# Design review: a minibinder against a putative secreted protein from Pseudomonadota

The binder covered a patch of the target formed by a loop with an acidic side chain and by neighbouring helices that mix hydrophobic and charged residues. The target was a putative secreted protein from Pseudomonadota, possibly just one domain of it, and the binder was a helical protein of 64 residues. All structures and effects on binding described here were computed, not measured.

Target sequence: MTPVQVSPSFFISSQIAPEDVTALAEQGFVALINNRPDGEAPDQPDSMDIEAAARAAGLAYLHAPMCGAEISLADVERIHDLTEQATGKVLGFCRSGARSMLGWALARSEDLPADELIALARGAGHDLSQWRSVFDARYAAHG

Starting binder: MSAEERIERIAEEMRRKGGKNAELAGALVEKARKRLAQGEDPEKVERELEEAFEQLIEEAEKLD

Here is the predicted structure of the unmutated complex.
């Protein structure tokens, strides 16, 4: 797997394995966000095994699972806080990266306008244009 | 029925359909109330709120 850059500090990827974590740390990643619920595929690594590898390598770890587009406001806030506090690169992952892209965009929608979020997502290979109304509402609530 | 009453009924329906996304819908309702307070056209505000709820409920199908 290869991280795809979204912003200077946020990246997305498809599913990672615990064995990938050391290389990610060497690339300057300081946090991992897992947006994939456990048990979606028979060959999927468990979140807890990736978390153990992350802790052993000194990375922060957040499991914020999304079923399709469903994510709690609490998890959106955790993504926001982790990415804001990070002092290096943050990697979000799920099966393909699409849920991680949306979760980050929801977190940033409080401080970035929808057009920018949609453009950043497109640069990373994802179309979030159908989420514009939600992004606009969250931006207006804080802007 | 006033626009404020219709917005509250939309908000109540969204809470009933719920799930985790109900909390995200709160921002949509708050924006609608602010737009009404600022004098925007009530019919436009209501239509856009309903459209945003439909998108939220239908979700981005096929997210992986």
């Amino acid at each position: 797997m290869t991280p795809v850059q979204v912003s200077p500090s946020f990246f997305i990827s498809s599913q990672i394995a615990p064995e990938d974590v050391t290389a990610l740390a060497e690339q300057g990643f300081v946090a991992l966000i897992n947006n994939r619920p456990d048990g979606e595929a028979p060959d999927q690594p468990d979140s807890m095994d990736i978390e153990a590898a992350a802790r052993a390598a000194g990375l922060a770890y957040l499991h914020a699972p999304m079923c399709g587009a469903e994510i709690s406001l609490a998890d959106v806030e955790r993504i926001h806080d982790l990415t804001e506090q990070a002092t290096g690169k943050v990697l979000g992952f799920c099966r393909s990266g699409a849920r991680s892209m949306l979760g980050w965009a929801l977190a940033r929608s409080e401080d970035l306008p929808a057009d920018e979020l949609i453009a950043l997502a497109r640069g990373a290979g994802h179309d979030l244009s159908q989420w514009r109304s939600v992004f606009d509402a969250r931006y207006a609530a804080h802007g | 029925m006033s626009a404020e009453e219709r917005i509250e009924r939309i908000a109540e329906e969204m809470r009933r359909k719920g799930g985790k996304n109900a909390e995200l819908a709160g921002a949509l309702v708050e924006k609608a109330r602010k737009r009404l307070a600022q004098g925007e056209d009530p019919e436009k505000v209501e239509r856009e709120l309903e459209e945003a709820f439909e998108q939220l409920i239908e979700e981005a199908e096929k997210l992986d």

Each round mutated the working design, the best so far, and was judged against it. Mutated positions always belong to the binder.

## Round 1: Asn21 to Asp, Lys31 to Leu

In binder helix 2, Asn21 lay against target Glu70 and hydrogen-bonded to the backbone of Ile71, while Lys31 rested on target Ala137. With Asp and Leu in their places, computed binding went down. No reliable pose emerged. Asp may have been repelled by Glu70, but the two effects could not be separated.

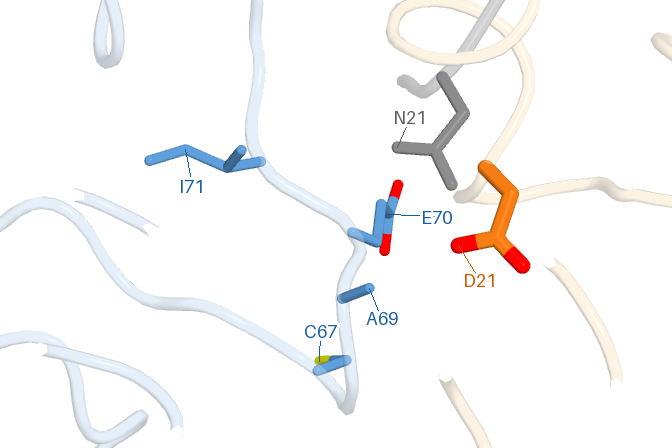
Asn21 to Asp near target Ala69, Glu70 and Ile71, with the old side chain gray, the new one orange and target residues blue. Dashes in these pictures mark polar contacts in a single prediction; the text counts only contacts that most of the models share.

## Round 2: Leu28 to Ala, Gln55 to Leu

Leu28, in helix 2, sat on target Val134 and Ala137, and Gln55, in helix 3, grazed target Gln130 and Ser133. Changing them to Ala and Leu was disfavored by the calculation. The binder's placement became uncertain, perhaps because Ala covered too little hydrophobic surface, although Leu55 may have contributed.

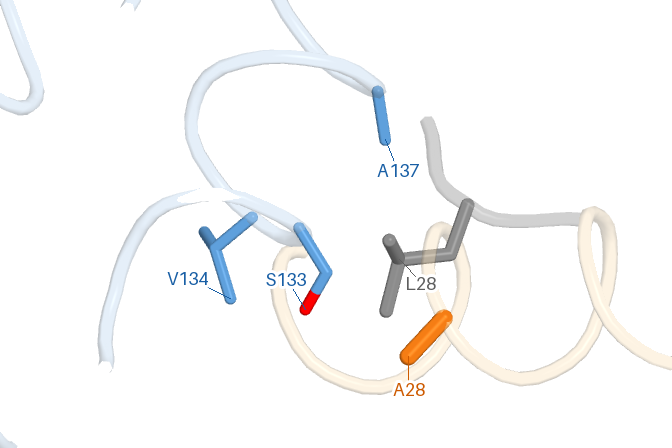
Leu28 to Ala beside target Ser133, Val134 and Ala137.

## Round 3: Leu28 to Val

Shortening Leu28 to Val, over target Val134 and Ala137, was predicted to be neutral. Val kept only Ala137. Binder Gln55 gained target Gln130 and Trp131, while Ala27 lost target Arg138 and two hydrogen bonds to the target loop disappeared. Gains and losses apparently balanced, and Leu stayed.

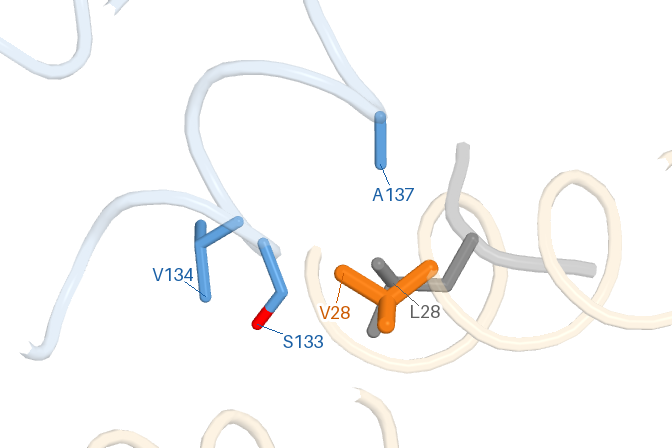
Leu28 to Val beside target Ser133, Val134 and Ala137.

## Round 4: Lys34 to Arg, Leu63 to Glu

Lys34, in helix 2, brushed target Ala140 and Ala141. Leu63, in the binder's tail, nestled against target Gly68, Ala69, Arg99 and Leu102. With Arg and Glu substituted, the modelled interaction got weaker. There was no dependable pose. A charge at the largely nonpolar Leu63 site was the likelier cause, though it was not tested alone.

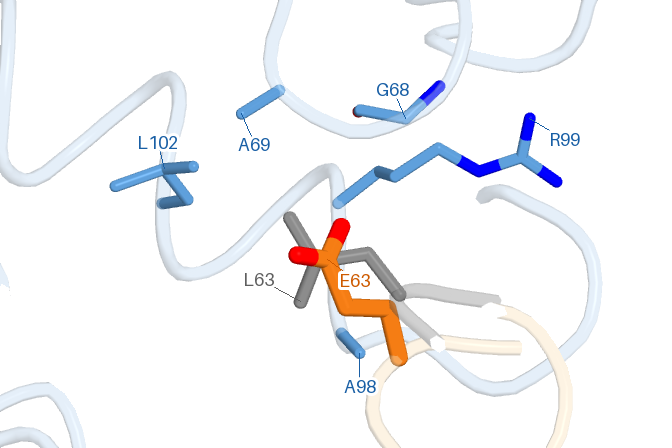
Leu63 to Glu among target Gly68, Ala69, Arg99 and Leu102.

## Round 5: Ala27 to Tyr, Lys31 to Arg

Along helix 2, Ala27 touched target Arg138 and Lys31 touched target Ala137. They became Tyr and Arg, computed binding went up, and the variant became the working design.

Tyr27 spread across target Leu73, Ala137, Arg138, Ala141 and His142, and hydrogen-bonded to Arg138. Arg31 kept Ala137 and formed a salt bridge with target Asp136. The ring probably filled space that Ala had left empty, and Arg suited the acidic neighbour. Together they seemed to outweigh binder Lys20's lost contacts with the target loop.

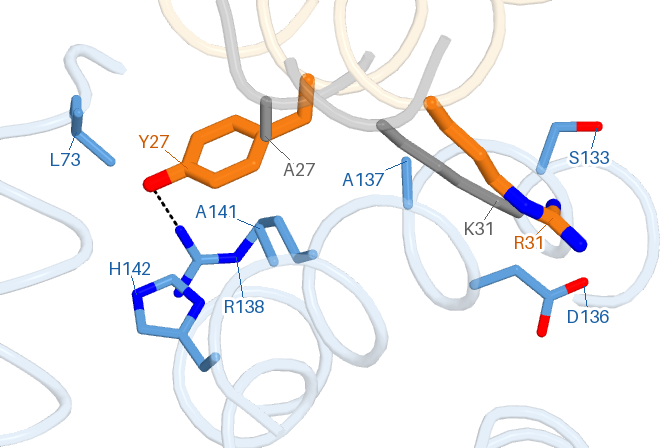
Ala27 to Tyr and Lys31 to Arg against target Leu73, Asp136, Ala137, Arg138, Ala141 and His142.

## Round 6: Leu24 to Lys

Leu24, in helix 2, lightly touched target Ile71, Leu73, Val76, Leu106 and Arg138. Lys here was predicted to be deleterious. The complex could not be modelled with confidence, plausibly because a positive charge faced hydrophobic residues and an arginine.

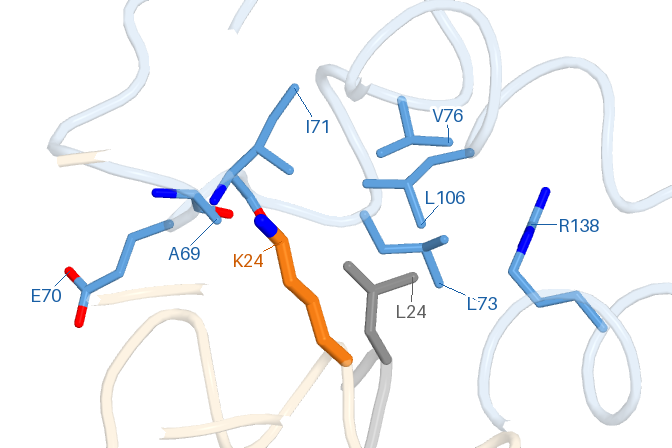
Leu24 to Lys, overlaid on the earlier pose, near target Ile71, Leu73, Val76, Leu106 and Arg138.

## Round 7: Asn21 to Trp

Asn21, still contacting target Glu70 and the Ile71 backbone, was replaced by Trp. The calculation disfavored the mutation and gave no trustworthy pose. The rigid double ring may have been too bulky beside the loop.

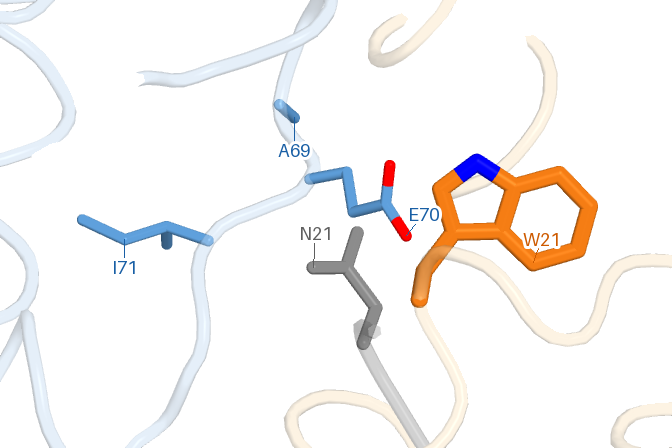
Asn21 to Trp beside target Ala69, Glu70 and Ile71.

## Round 8: Asn21 to His, Glu23 to Met

His replaced Asn21 at target Glu70 and Ile71, and Met replaced Glu23, which leaned on target Leu73 from helix 2. Computed binding went down. With two mutations and no settled pose, the cause remained unclear.

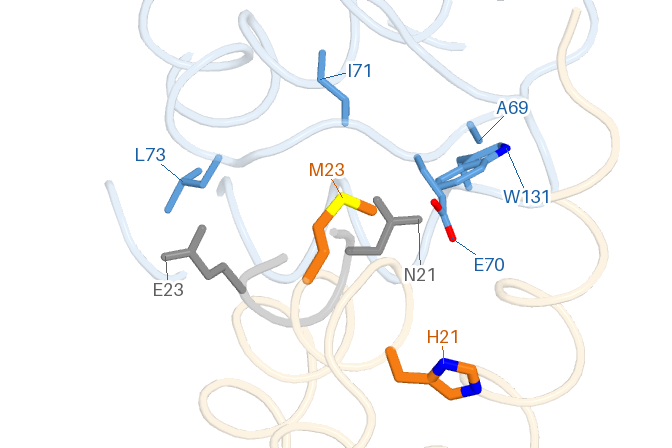
Asn21 to His and Glu23 to Met, overlaid on the earlier pose, near target Glu70, Ile71 and Leu73.

## Round 9: Asn21 to Ser

Ser took the place of Asn21, against target Glu70 and Ile71. The modelled interaction got weaker, and the pose was unreliable. Ser was perhaps too short either to reach the backbone or to make up for it by packing.

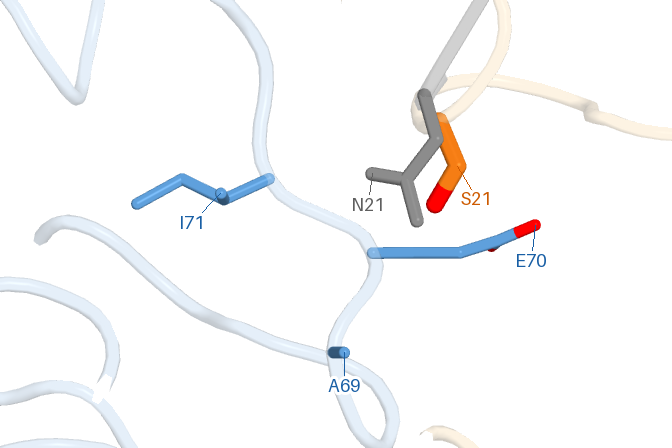
Asn21 to Ser beside target Ala69, Glu70 and Ile71.

## Round 10: Leu24 to Met, Gln55 to Tyr

Leu24 sat loosely by the target's hydrophobic cluster around Leu73, and Gln55 skimmed target Gln130. Switching them to Met and Tyr left computed binding about level, so neither was kept. Met24 met target Leu73, Val134 and Arg138, and Tyr55 met Gln130 and Trp131. Binder Lys20 regained its hydrogen bond to target Glu70, while binder Glu59 lost Gln130. The extra contacts brought no evident benefit.

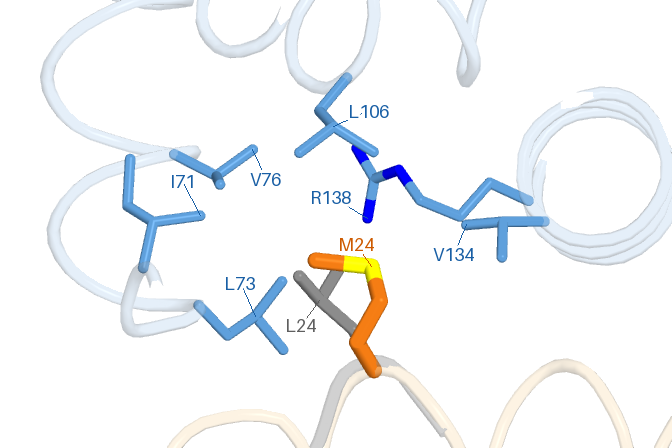
Leu24 to Met near target Leu73, Val134 and Arg138.

## Round 11: Gln55 to Arg

Gln55, at the fringe of target Gln130, was changed to Arg. This was favored by the calculation and carried forward. Arg55 only grazed target Gln130 and Ser133, and binder Lys20 recovered its contact with target Ile71. These small shifts did not clearly explain the gain.

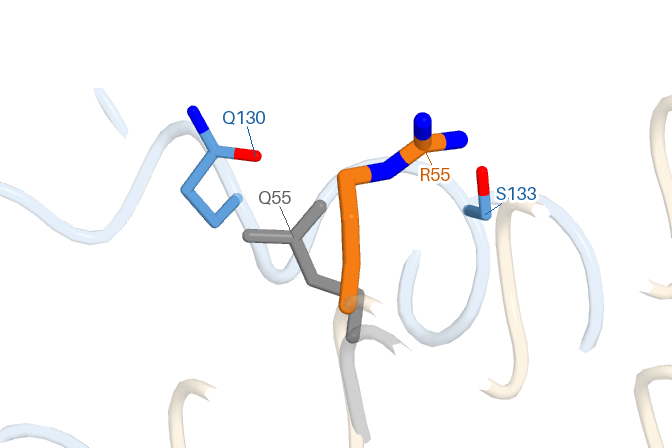
Gln55 to Arg near target Gln130 and Ser133.

## Round 12: Asn21 to Val

Asn21 now hydrogen-bonded to the backbones of target Ala69 and Ile71. With Val there, computed binding went down sharply. Val scarcely reached Ala69, and new contacts from binder Glu23 to target Leu73 and from Leu24 to target Leu106 did not compensate. The short, branched side chain apparently gave up the hydrogen bonds without packing in return.

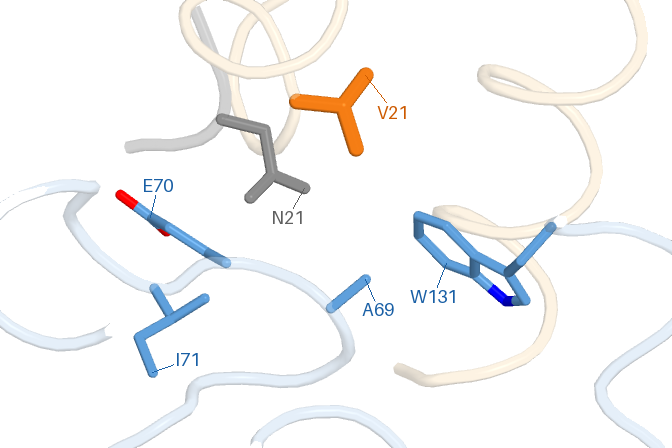
Asn21 to Val near target Ala69, Glu70, Ile71 and Trp131.

## Round 13: Gly18 to Ala, Ala60 to Lys

Gly18, in helix 1, had no lasting target contact, and Ala60, in helix 3, brushed target Gly68 and Ala69. Mutating them to Ala and Lys made the modelled interaction stronger, and both entered the working design.

Lys60 formed a salt bridge with target Glu70 and a backbone-to-backbone hydrogen bond with Ala69, while Ala18 only skimmed Glu70. Binder Arg55 gained a hydrogen bond to target Gln130, and Lys20 lost Ile71. Charge pairing was a plausible reason, though Ala may also have steadied its helix.

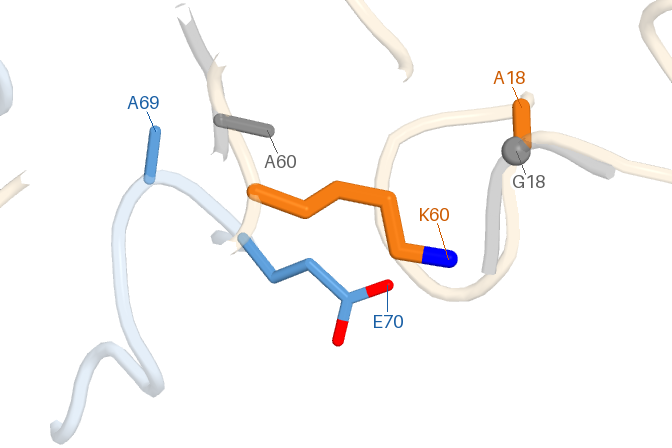
Gly18 to Ala and Ala60 to Lys near target Ala69 and Glu70.

## Round 14: Asn21 to Leu

Asn21, against target Glu70 and hydrogen-bonded to the Ile71 backbone, became Leu. The mutation was predicted to be beneficial and was adopted.

Leu21 gave up the hydrogen bond but spanned target Glu70 and Trp131, and binder Leu24 settled against target Arg138. Leu seemed to offer nonpolar reach that Asp, Ser and Val lacked, without the rigid ring of His or Trp. Those residues had been tried before Lys60 arrived, however, so context may also have mattered.

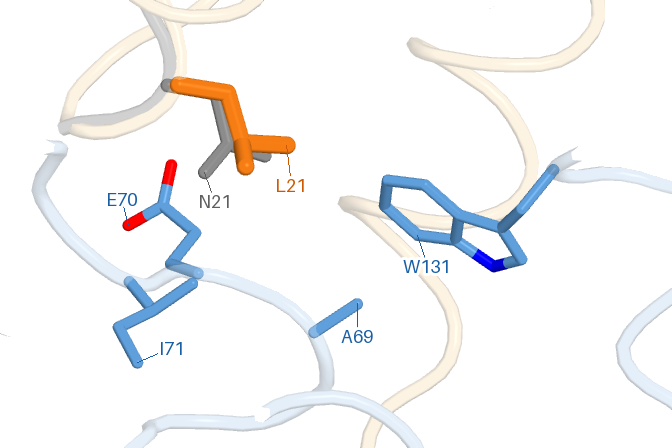
Asn21 to Leu near target Ala69, Glu70, Ile71 and Trp131.

## Round 15: Lys60 to Ala, Glu61 to Lys

Lys60 held the salt bridge to target Glu70, while its helix 3 neighbour Glu61 had no regular contact. With Ala at 60 and Lys at 61, computed binding went down. Both new residues touched the target only faintly. Binder Leu21 slid from target Glu70 and Trp131 to Ala69 and Ile71, and Leu24 lost Arg138. Binder Lys20 took over the pairing with Glu70, apparently an incomplete substitute.

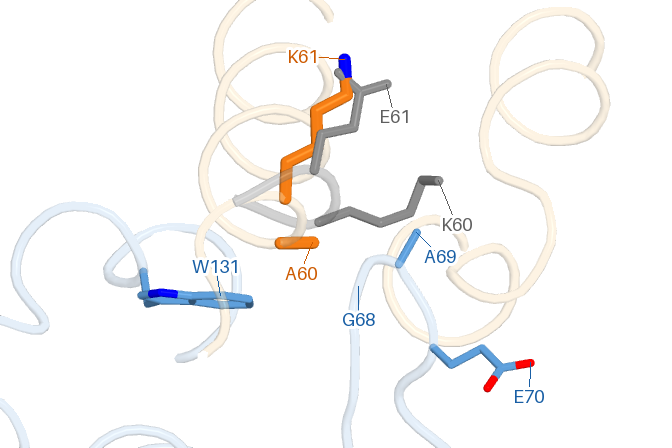
Lys60 to Ala and Glu61 to Lys near target Gly68, Ala69, Glu70 and Trp131.

## Round 16: Lys60 to Ala

Lys60, paired with target Glu70, was changed to Ala on its own. The calculation strongly disfavored this. Ala merely brushed target Gly68, Ala69 and Trp131, and no replacement salt bridge appeared. Despite a few new contacts elsewhere, binder Leu21 again lost Trp131 and Leu24 lost Arg138. This isolated Lys60 as important and suggested that it also positioned the neighbouring packing.

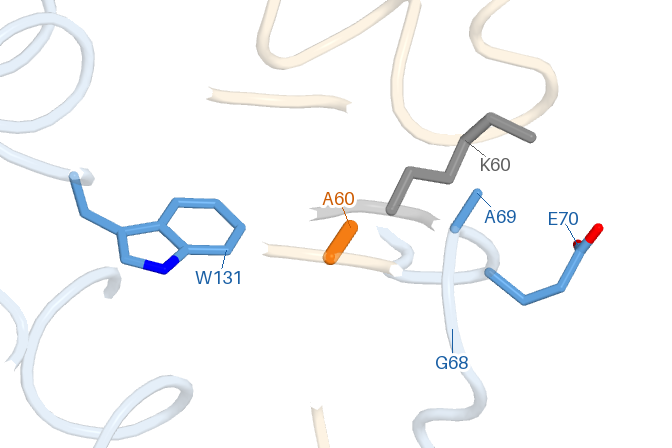
Lys60 to Ala near target Gly68, Ala69, Glu70 and Trp131.

## Round 17: Glu61 to Lys

Glu61, which made no steady contact with the target, was changed to Lys alone. The effect was predicted to be neutral, and Glu stayed. Lys61 was also out of contact, which pointed to position 60 as the source of the loss in round 15.

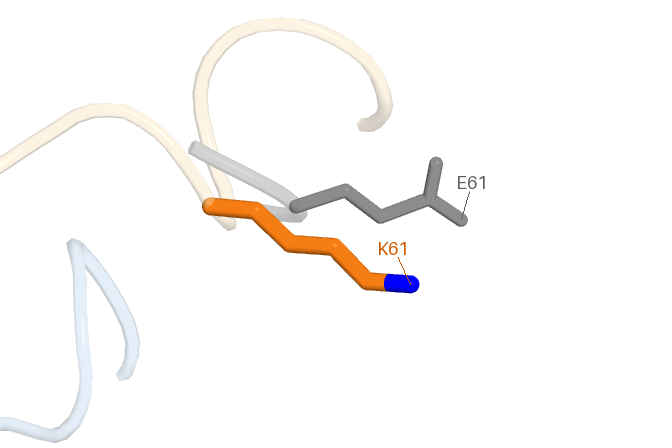
Glu61 to Lys, with no target residue close enough to be drawn.

## Round 18: Ala18 to Lys, Leu28 to Glu

Ala18 lay at the edge of target Glu70, and Leu28 rested on target Ser133 and Val134. With Lys and Glu introduced, the modelled interaction got much weaker. No credible pose remained. Burying a carboxylate against Val134 was a likely penalty, but Lys18 could not be ruled out.

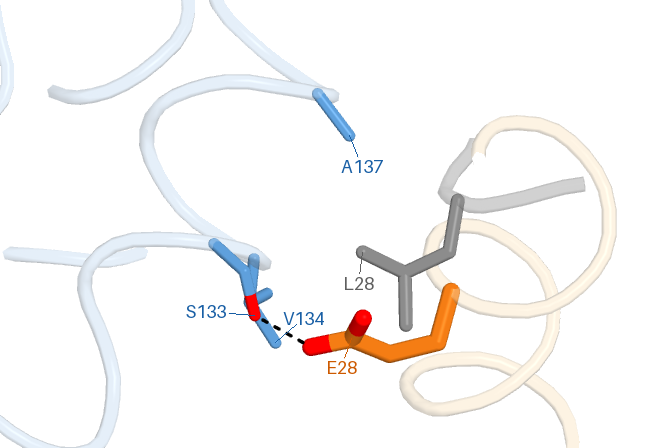
Leu28 to Glu beside target Ser133, Val134 and Ala137.

## The final design

The best design came from round 14 and carried Gly18 to Ala, Asn21 to Leu, Ala27 to Tyr, Lys31 to Arg, Gln55 to Arg and Ala60 to Lys. Its predicted binding was far better than that of the starting design, and its interface was modelled with confidence.

Final binder: MSAEERIERIAEEMRRKAGKLAELAGYLVERARKRLAQGEDPEKVERELEEAFERLIEEKEKLD

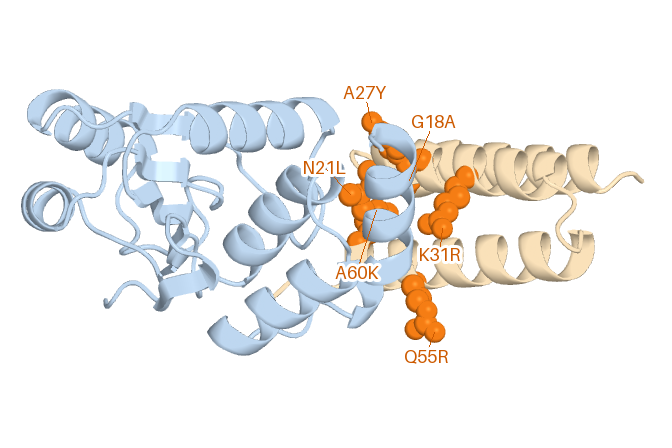
The final complex, with the target pale blue, the binder pale orange and the side chains that differ from the start as orange spheres.

## What this target wants

At the target loop, the predictions favored Lys at binder position 60 to pair with Glu70, and Leu at 21 to reach across to Trp131. Binder Leu56 and Glu59 also packed against that tryptophan but were never varied.

Along the target helix from Ser133 to His142, the calculations favored Tyr27 and Arg31, tested only together. Tyr gave broad coverage and a hydrogen bond to Arg138, while Arg lay against Asp136, though its salt bridge was absent from the final model. Positions 24 and 28 appeared to need hydrophobic side chains: Leu served at both, Val was tolerated at 28, and Met was tolerated at 24 alongside Tyr55. Arg was favored at 55 for unclear reasons, while reversing the charge at 61 made no appreciable difference.

The predictions argued against Ala at 60, Lys at 24, and Ser, Val or Trp at 21. With less certainty, because they came from paired mutations, they also disfavored Asp or His at 21, Ala or Glu at 28, and Glu at 63.